The target is beta-hydroxyacyl-ACP dehydratase from Cytophagales, possibly a single domain of it: MLTTTALPHPAELLPHRHPMLLLDTIQTYTPGESVTAATFVHPETIFFEGHFPGEPILPGVILVEMMFQTCGLFGRLEGLQNAQAGEVRQIKSGRAIKIDTLTFNEPVLPNDHLLITAVFSHKLLNFSVFNARVDIAGRGRTAARGTVTVLINP

The starting binder is a nanobody: QVQLVESGGGLVQPGGSLRLSCVASGFTYDPDVIYFMGWFRQAPGKEREGLSRILLSSSGFTSYSDSVKGRFTISRDNAKNTVYLQMNSLKPEDTAVYYCARGSQRRDSFDESYYWGQGTQVTVSS

Computed backbone of the complex, before any changes:
């Protein structure tokens, strides 16, 4: 079956590397609409050091970075999906420039399995706006959500 | 020296099938670069249209334009440095010169660069 596409590993698409490559796999990609990535929260990750002694909780800023990287995956996949592109263009790397309406609903703990979803909302000039969320798959709970604005293709 | 050589074009009746091949040679590898190959076509008097891409990394991720999705399939044979376009259910509007291209994009940039083949004619006519 050659019509079924294996989704790329995040390292194939993103410039991030260990320890800042936070996403393990791309689970689903719906062109023009959304992408969902997954990651396992290893109990040995450096992000638990000091946060907090005796009570390991993944810092909220790491969840935000996971959302940013997931938006970046969407942007890269959309570029690759656009089979009509054939011209060299001068463009900047995409970067998140803000997050709005950020809420943290549940703590993320060692051994949690996370799903990070970025849903494309709209484009304004060179900015793409996403509704992003982090879900804890094994517990059926949402850990965080927010609205991310990314500068792409200026 | 970089070369892309297409083959497999020709004349076919509507509803028929063709398989295009593109052999790539002379390319180097940079671990900081995303490499892909793709198929494009250009009918007389029209703009060049991208049809399909395949990522050359381990995943082999593919994409298709809406005009060919479900009818055309891109694939690759890494041992032969070859990419294929299987074209089924061909229509008169698929008549065009078909070009193979090899593209690259650095992971820290969205700039794309392409090397192009010479093209192969596909004519769909009763």
């Amino acid at each position: 079956m050659l019509t079924t596409t294996a989704l790329p590993h995040p390292a194939e698409l993103l410039p991030h590397r260990h320890p800042m490559l936070l996403l393990d796999t791309i689970q689903t990609y719906t062109p023009g609409e959304s992408v969902t990535a997954a990651t396992f929260v290893h109990p040995e990750t450096i992000f638990f050091e000091g946060h907090f002694p005796g009570e390991p909780i993944l810092p909220g800023v790491i969840l935000v970075e996971m959302m940013f990287q997931t938006c970046g995956l969407f942007g890269r996949l959309e570029g690759l999906q656009n089979a009509q592109a054939g011209e060299v263009r001068q463009i900047k790397s995409g970067r998140a420039i803000k997050i709005d309406t950020l809420t943290f609903n549940e703590p993320v703990l060692p051994n949690d399995h996370l799903l990070i979803t970025a849903v494309f909302s709209h484009k304004l000039l060179n900015f793409s706006v996403f509704n992003a969320r982090v879900d804890i798959a094994g517990r059926g709970r949402t850990a965080a959500r927010g609205t991310v604005t990314v500068l792409i293709n200026p | 020296q970089v070369q892309l050589v297409e083959s497999g074009g020709g004349l076919v009746q509507p509803g028929g099938s063709l398989r295009l091949s593109c052999v790539a040679s002379g390319f180097t590898y940079d671990p900081d670069v995303i490499y892909f190959m793709g198929w494009f076509r250009q009918a007389p008097g029209k703009e060049r249209e991208g049809l399909s891409r395949i990522l050359l990394s381990s995943s082999g991720f593919t994409s298709y334009s809406d005009s060919v999705k479900g009818r055309f399939t891109i694939s690759r044979d890494n041992a032969k440095n070859t990419v294929y376009l299987q074209m089924n259910s061909l229509k008169p509007e698929d008549t065009a010169v078909y070009y193979c291209a090899r593209g690259s994009q650095r992971r820290d940039s969205f700039d794309e660069s392409y090397y192009w083949g010479q093209g192969t004619q596909v004519t769909v006519s009763s």

The site combines a nonpolar patch (target Pro8, Leu77 and Leu80) with charged target residues such as Glu12 and Arg76. The binder's CDR2 loop covers the patch and hydrogen-bonds to Glu12, while CDR1 and CDR3 meet Arg76. Numbering is sequential along each chain, not an antibody scheme. All structures and outcomes here are computed, and none has been measured.

Round 1. What does S113I do in CDR3?

Prediction: It is expected to hurt. Binder Ser113 only grazes target Val88, and the variant cannot be placed reliably, so the contacts leave the loss unexplained.

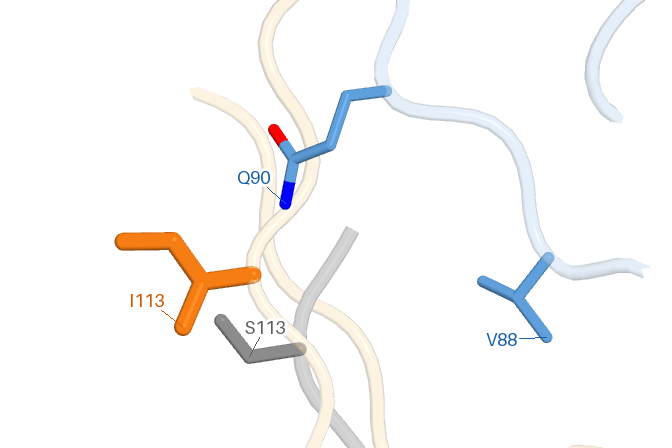
S113I beside target Val88 and Gln90, with the old side chain gray, the new one orange and target residues blue. Each close-up shows one of several predicted models, with close polar atoms joined by dashes; a bond that most other predictions lack is treated as absent in the text.

Round 2. How does R53N+S109I, spanning CDR2 and CDR3, compare with the start?

Prediction: It is inferior by the score. Binder Arg53 hydrogen-bonds to the backbone of target Asn82, and the backbone of binder Ser109 to target Arg76. The variant's pose is uncertain. Asparagine may lack arginine's reach, but either replacement could be responsible.

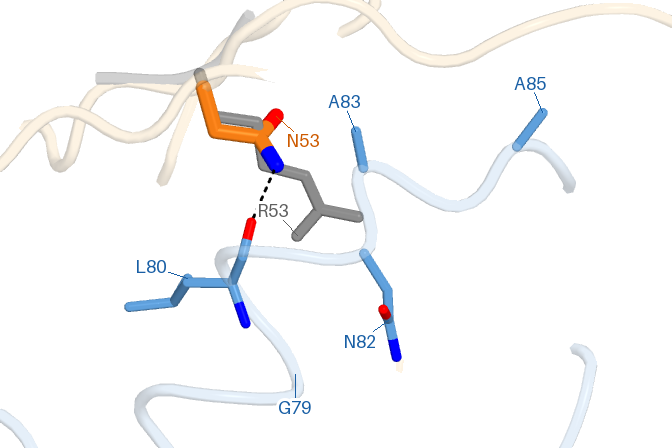
R53N near target Gly79, Leu80 and Asn82.

Round 3. What follows from E112W in CDR3?

Prediction: A loss is predicted. Binder Glu112 brushes the target around Gly79, Ala85 and Arg89, and no dependable pose emerges with tryptophan. A flexible acidic side chain may suit the neighborhood of that arginine better.

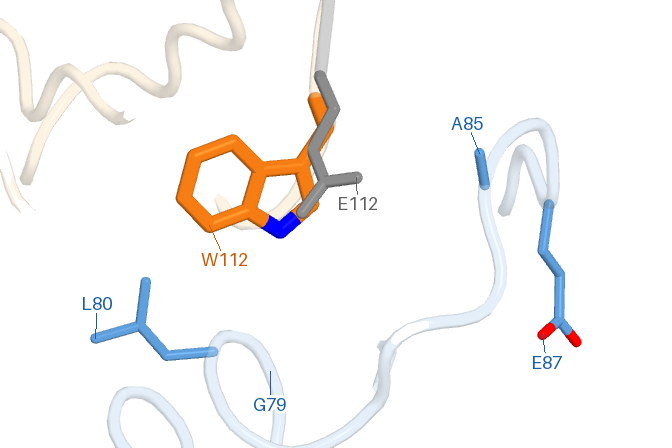
E112W with target Gly79, Leu80, Ala85 and Glu87.

Round 4. How does S59P+E112Y fare in CDR2 and CDR3?

Prediction: It is computed to be strongly unfavorable. Binder Ser59 rests against target Pro8 and hydrogen-bonds to target Glu12. The new contacts are unresolved, but proline cannot donate such a bond, and losing the acid at binder position 112 may add to the cost.

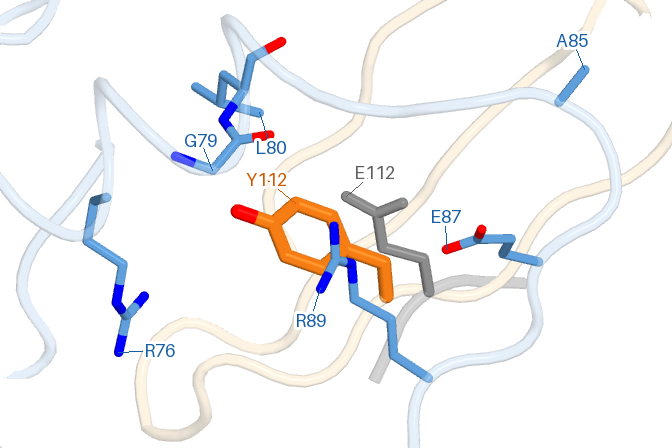
E112Y among target Arg76, Leu80, Glu87 and Arg89.

Round 5. What about I34R+L55D, in CDR1 and CDR2?

Prediction: The pair is expected to hurt badly. Binder Ile34 lies against target Arg76, and binder Leu55 against target Pro8 and Leu80. The variant has no trustworthy placement. Plausibly, one new charge repels Arg76 while the other is costly to bury on a nonpolar surface.

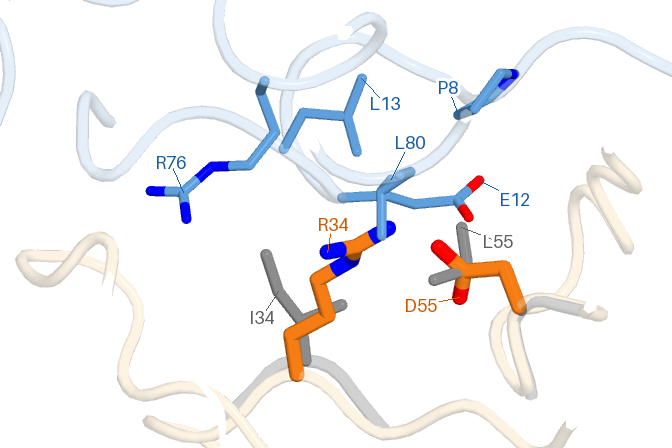
I34R+L55D laid onto the earlier pose, with target Pro8, Glu12, Arg76 and Leu80.

Round 6. Does L55F+D108G, in CDR2 and CDR3, help or hurt?

Prediction: It is far inferior by the score. Binder Asp108 only skims target Arg76 and Ser93, and the variant's placement is unclear. Phenylalanine may fit poorly where leucine meets target Pro8 and Leu80, or glycine may loosen CDR3.

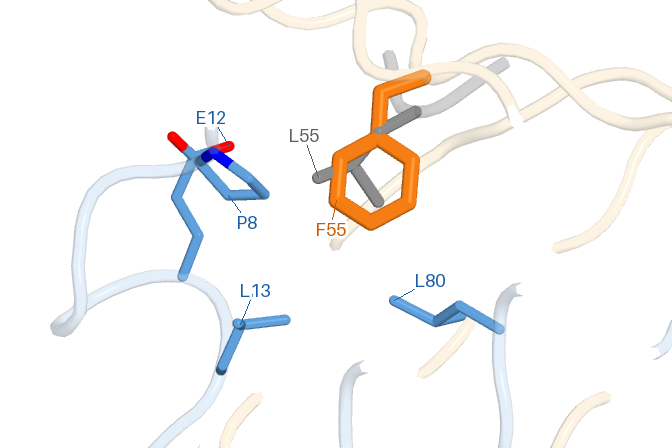
L55F facing target Pro8, Glu12, Leu13 and Leu80.

Round 7. What comes of F61Y+S109G, in CDR2 and CDR3?

Prediction: This is a predicted gain, and it becomes the current lead. Binder Tyr61 keeps phenylalanine's contacts with target Thr5, Leu7, Pro8, Leu77 and Leu80, drops target Tyr29, and adds a hydrogen bond to target Gln81. Binder Gly109 preserves the backbone bond to target Arg76, and binder Ser59 gains one to target Glu12. A ring with a polar tip seems suited to this patch and its rim, though neither replacement is tested alone.

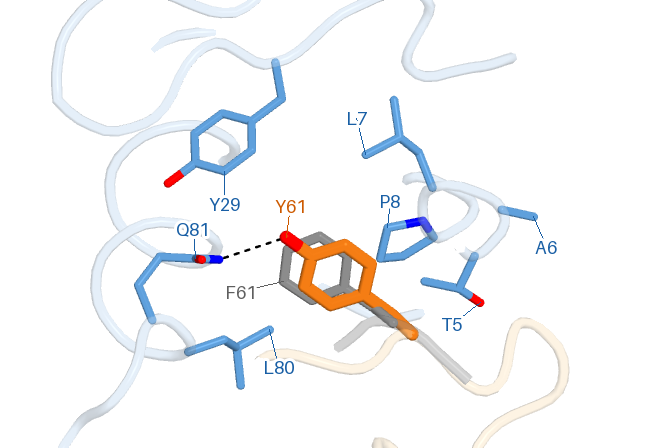
F61Y against target Leu7, Pro8, Tyr29, Leu80 and Gln81.

Round 8. What does F36Y do in CDR1?

Prediction: It is computed to be favorable and is carried forward. Binder Phe36 has no lasting target contact, whereas tyrosine meets target Leu80. Extra cover for the nonpolar patch may outweigh a contact lost between binder Phe110 and target Arg76.

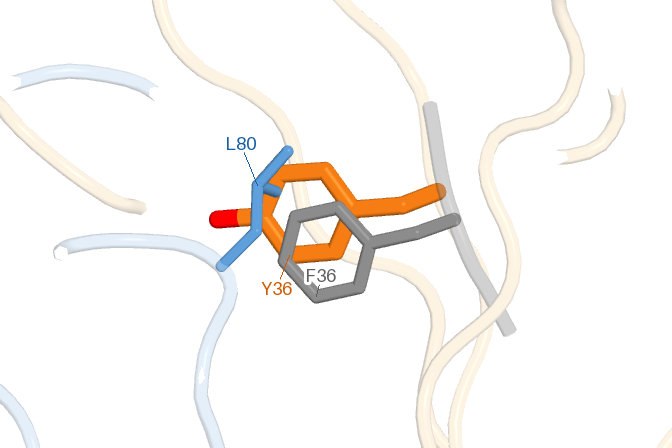
F36Y next to target Leu80.

Round 9. How does R53Y+R106G, in CDR2 and CDR3, compare with the current lead?

Prediction: A large loss is predicted. In the current lead, binder Arg53 hydrogen-bonds to the backbone of target Gly79, and the backbone of binder Arg106 to target Arg76. The variant cannot be positioned with confidence. Tyrosine may be a poor substitute for arginine's flexible donor group, and glycine may unsettle CDR3.

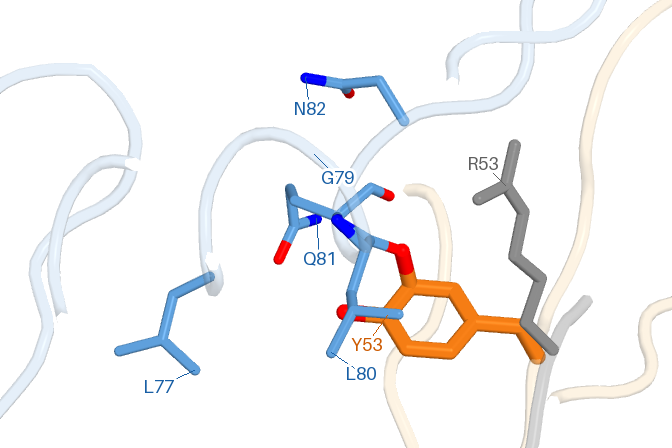
R53Y near target Gly79, Leu80 and Asn82.

Round 10. What happens with R53Y+F110Q in the same loops?

Prediction: It is expected to hurt greatly. No reliable pose remains to show the new contacts. Besides removing the arginine that bonds to target Gly79, the pair takes away a ring resting on target Ser93, and the two effects cannot be separated.

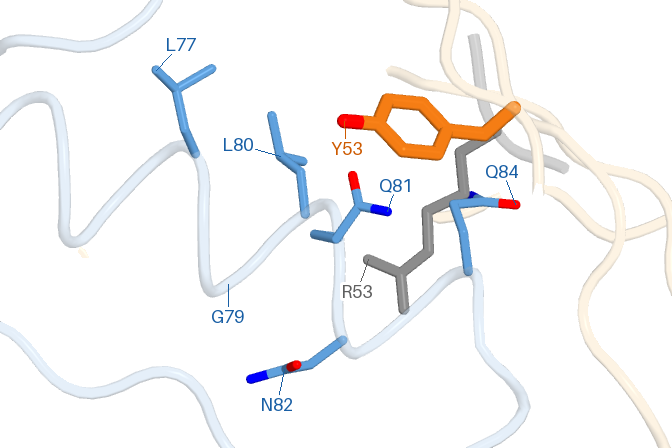
R53Y with target Gly79, Gln81 and Gln84.

Round 11. What does R106T do alone in CDR3?

Prediction: It is far inferior by the score. Binder Arg106 bonds to target Arg76 through its backbone, which threonine could also offer, and the variant's pose is unresolved, so contacts give no clear reason. With glycine also appearing in a large loss, this arginine may help shape the loop.

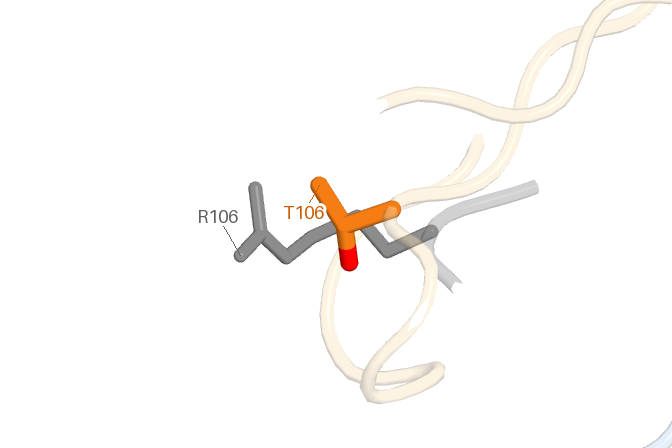
R106T, with no target residue close enough to draw.

Round 12. How does R107K+D111G fare in CDR3?

Prediction: It is superior by the score, and both replacements join the current lead. Like arginine, binder Lys107 hydrogen-bonds to the backbone of target Ala11, touches target Leu14 and Pro15, and bonds through its own backbone to target Arg76. It now leans on target Glu12 instead of bonding to its backbone, and stays near the like charge of target Arg17. Binder Asp111 by now only brushes target Ile91 and Lys92, and glycine makes no stable contact.

Elsewhere, binder Asp32 gains a salt bridge to target Arg17, while binder Gln105 and Arg106 lose their bonds to target Arg76. The gain may reflect this rearrangement, and neither replacement can take sole credit.

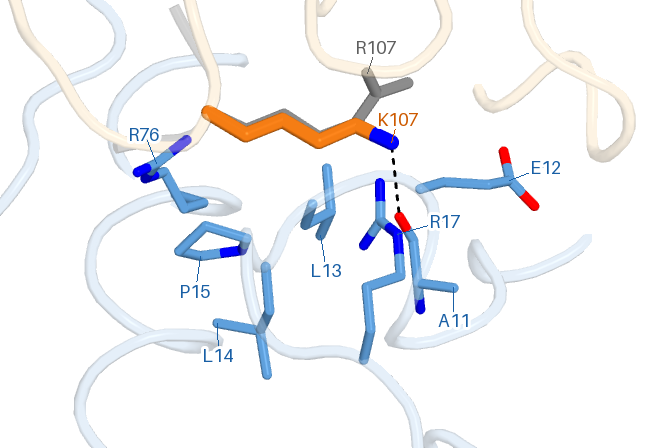
R107K among target Ala11, Glu12, Pro15, Arg17 and Arg76.

Round 13. What about D32N+S57P, in CDR1 and CDR2?

Prediction: The pair is computed to be highly unfavorable. Binder Asn32 gives up the salt bridge to target Arg17, and binder Pro57 loses serine's hydrogen bond and packing with target Glu12. Binder Ser58 loses its bond to that glutamate too, though it and binder Leu55 now lie against it. Simple contact appears not to replace polar partners for these charges.

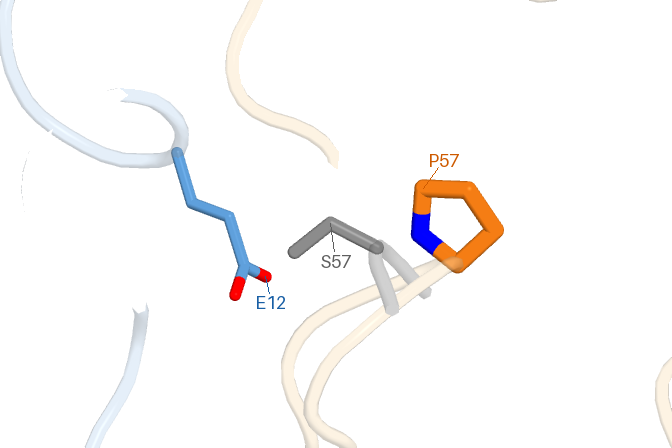
S57P beside target Glu12.

Round 14. Does R53Y+E112Y, in CDR2 and CDR3, help or hurt?

Prediction: It brings a large predicted loss. Binder Arg53 now bonds to the backbones of target Gly79 and Arg89, while binder Glu112 sits against target Gln90. The variant lacks a dependable pose, perhaps because rigid rings cannot reproduce those interactions.

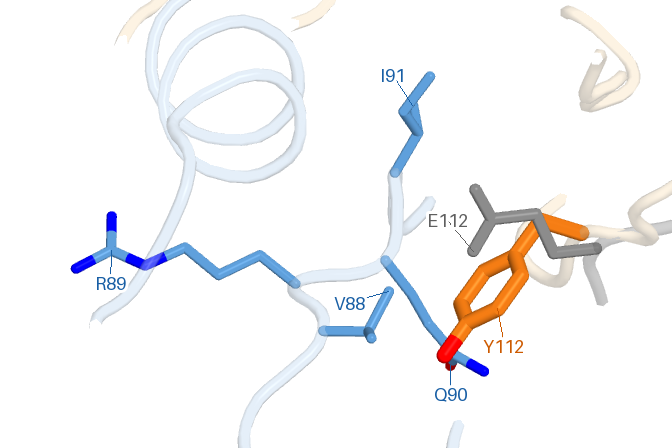
E112Y laid onto the earlier pose, with target Val88, Arg89, Gln90 and Ile91.

Round 15. What follows from Y61T+E112N, in CDR2 and CDR3?

Prediction: It is expected to hurt substantially. The new placement is uncertain. Threonine is probably too small to cover the target's nonpolar patch and reach Gln81 as tyrosine does, and asparagine may also disturb the contact with target Gln90.

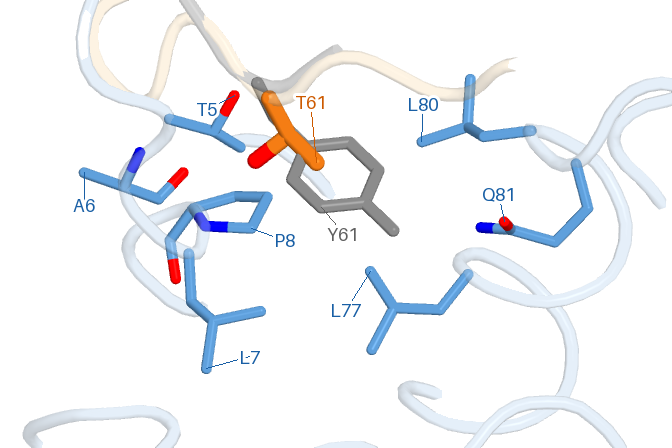
Y61T laid onto the earlier pose, with target Leu7, Pro8, Leu77, Leu80 and Gln81.

Round 16. How does F110L+E112R fare in CDR3?

Prediction: It is far inferior by the score. Binder Phe110 no longer has a persistent target contact, whereas binder Glu112 touches target Gln90. Reversing that charge near target Arg89 and Lys92 could cause repulsion, but without a reliable pose the leucine cannot be ruled out.

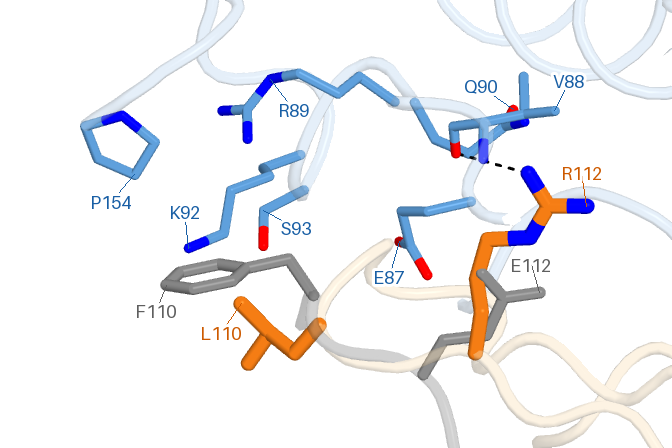
F110L+E112R near target Arg89, Gln90, Lys92 and Ser93.

The best design overall carries F36Y+F61Y+R107K+S109G+D111G: QVQLVESGGGLVQPGGSLRLSCVASGFTYDPDVIYYMGWFRQAPGKEREGLSRILLSSSGYTSYSDSVKGRFTISRDNAKNTVYLQMNSLKPEDTAVYYCARGSQRKDGFGESYYWGQGTQVTVSS

It is far superior to the start by the score, and its interface is predicted with moderate confidence.

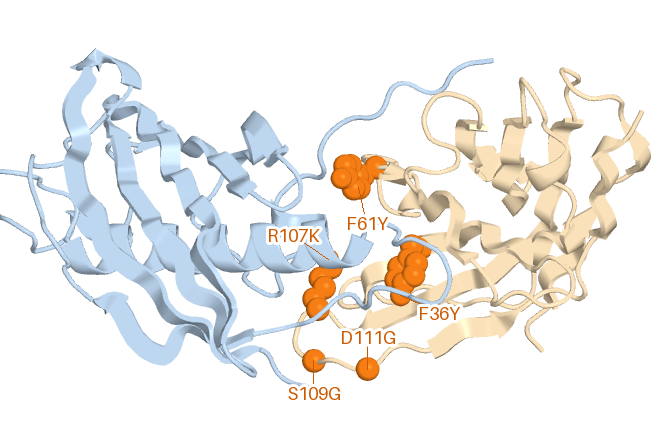
The final complex, with the target pale blue, the binder pale orange and side chains that differ from the start as orange spheres.

Against this target, the predictions favor nonpolar cover with polar partners around it. Binder Leu55 and Tyr61 cover target Pro8 and Leu80, with the tyrosine also bonding to target Gln81. Binder Ile34 and Tyr36 supply further packing, both meeting target Ile91 in the final model. Small donors at binder positions 57 to 59 serve target Glu12, and an acid at binder position 32 pairs with target Arg17. Long basic side chains at binder positions 53 and 107 reach the target's backbone.

The predictions also favor keeping binder Arg106, Glu112 and Ser113, where single replacements lose, and they accept glycine at 109 and 111. On the weaker evidence of paired replacements, they argue against proline in the binder's serine run, charge at 34, charge or a ring at 55, a small residue at 61, and giving up Arg53.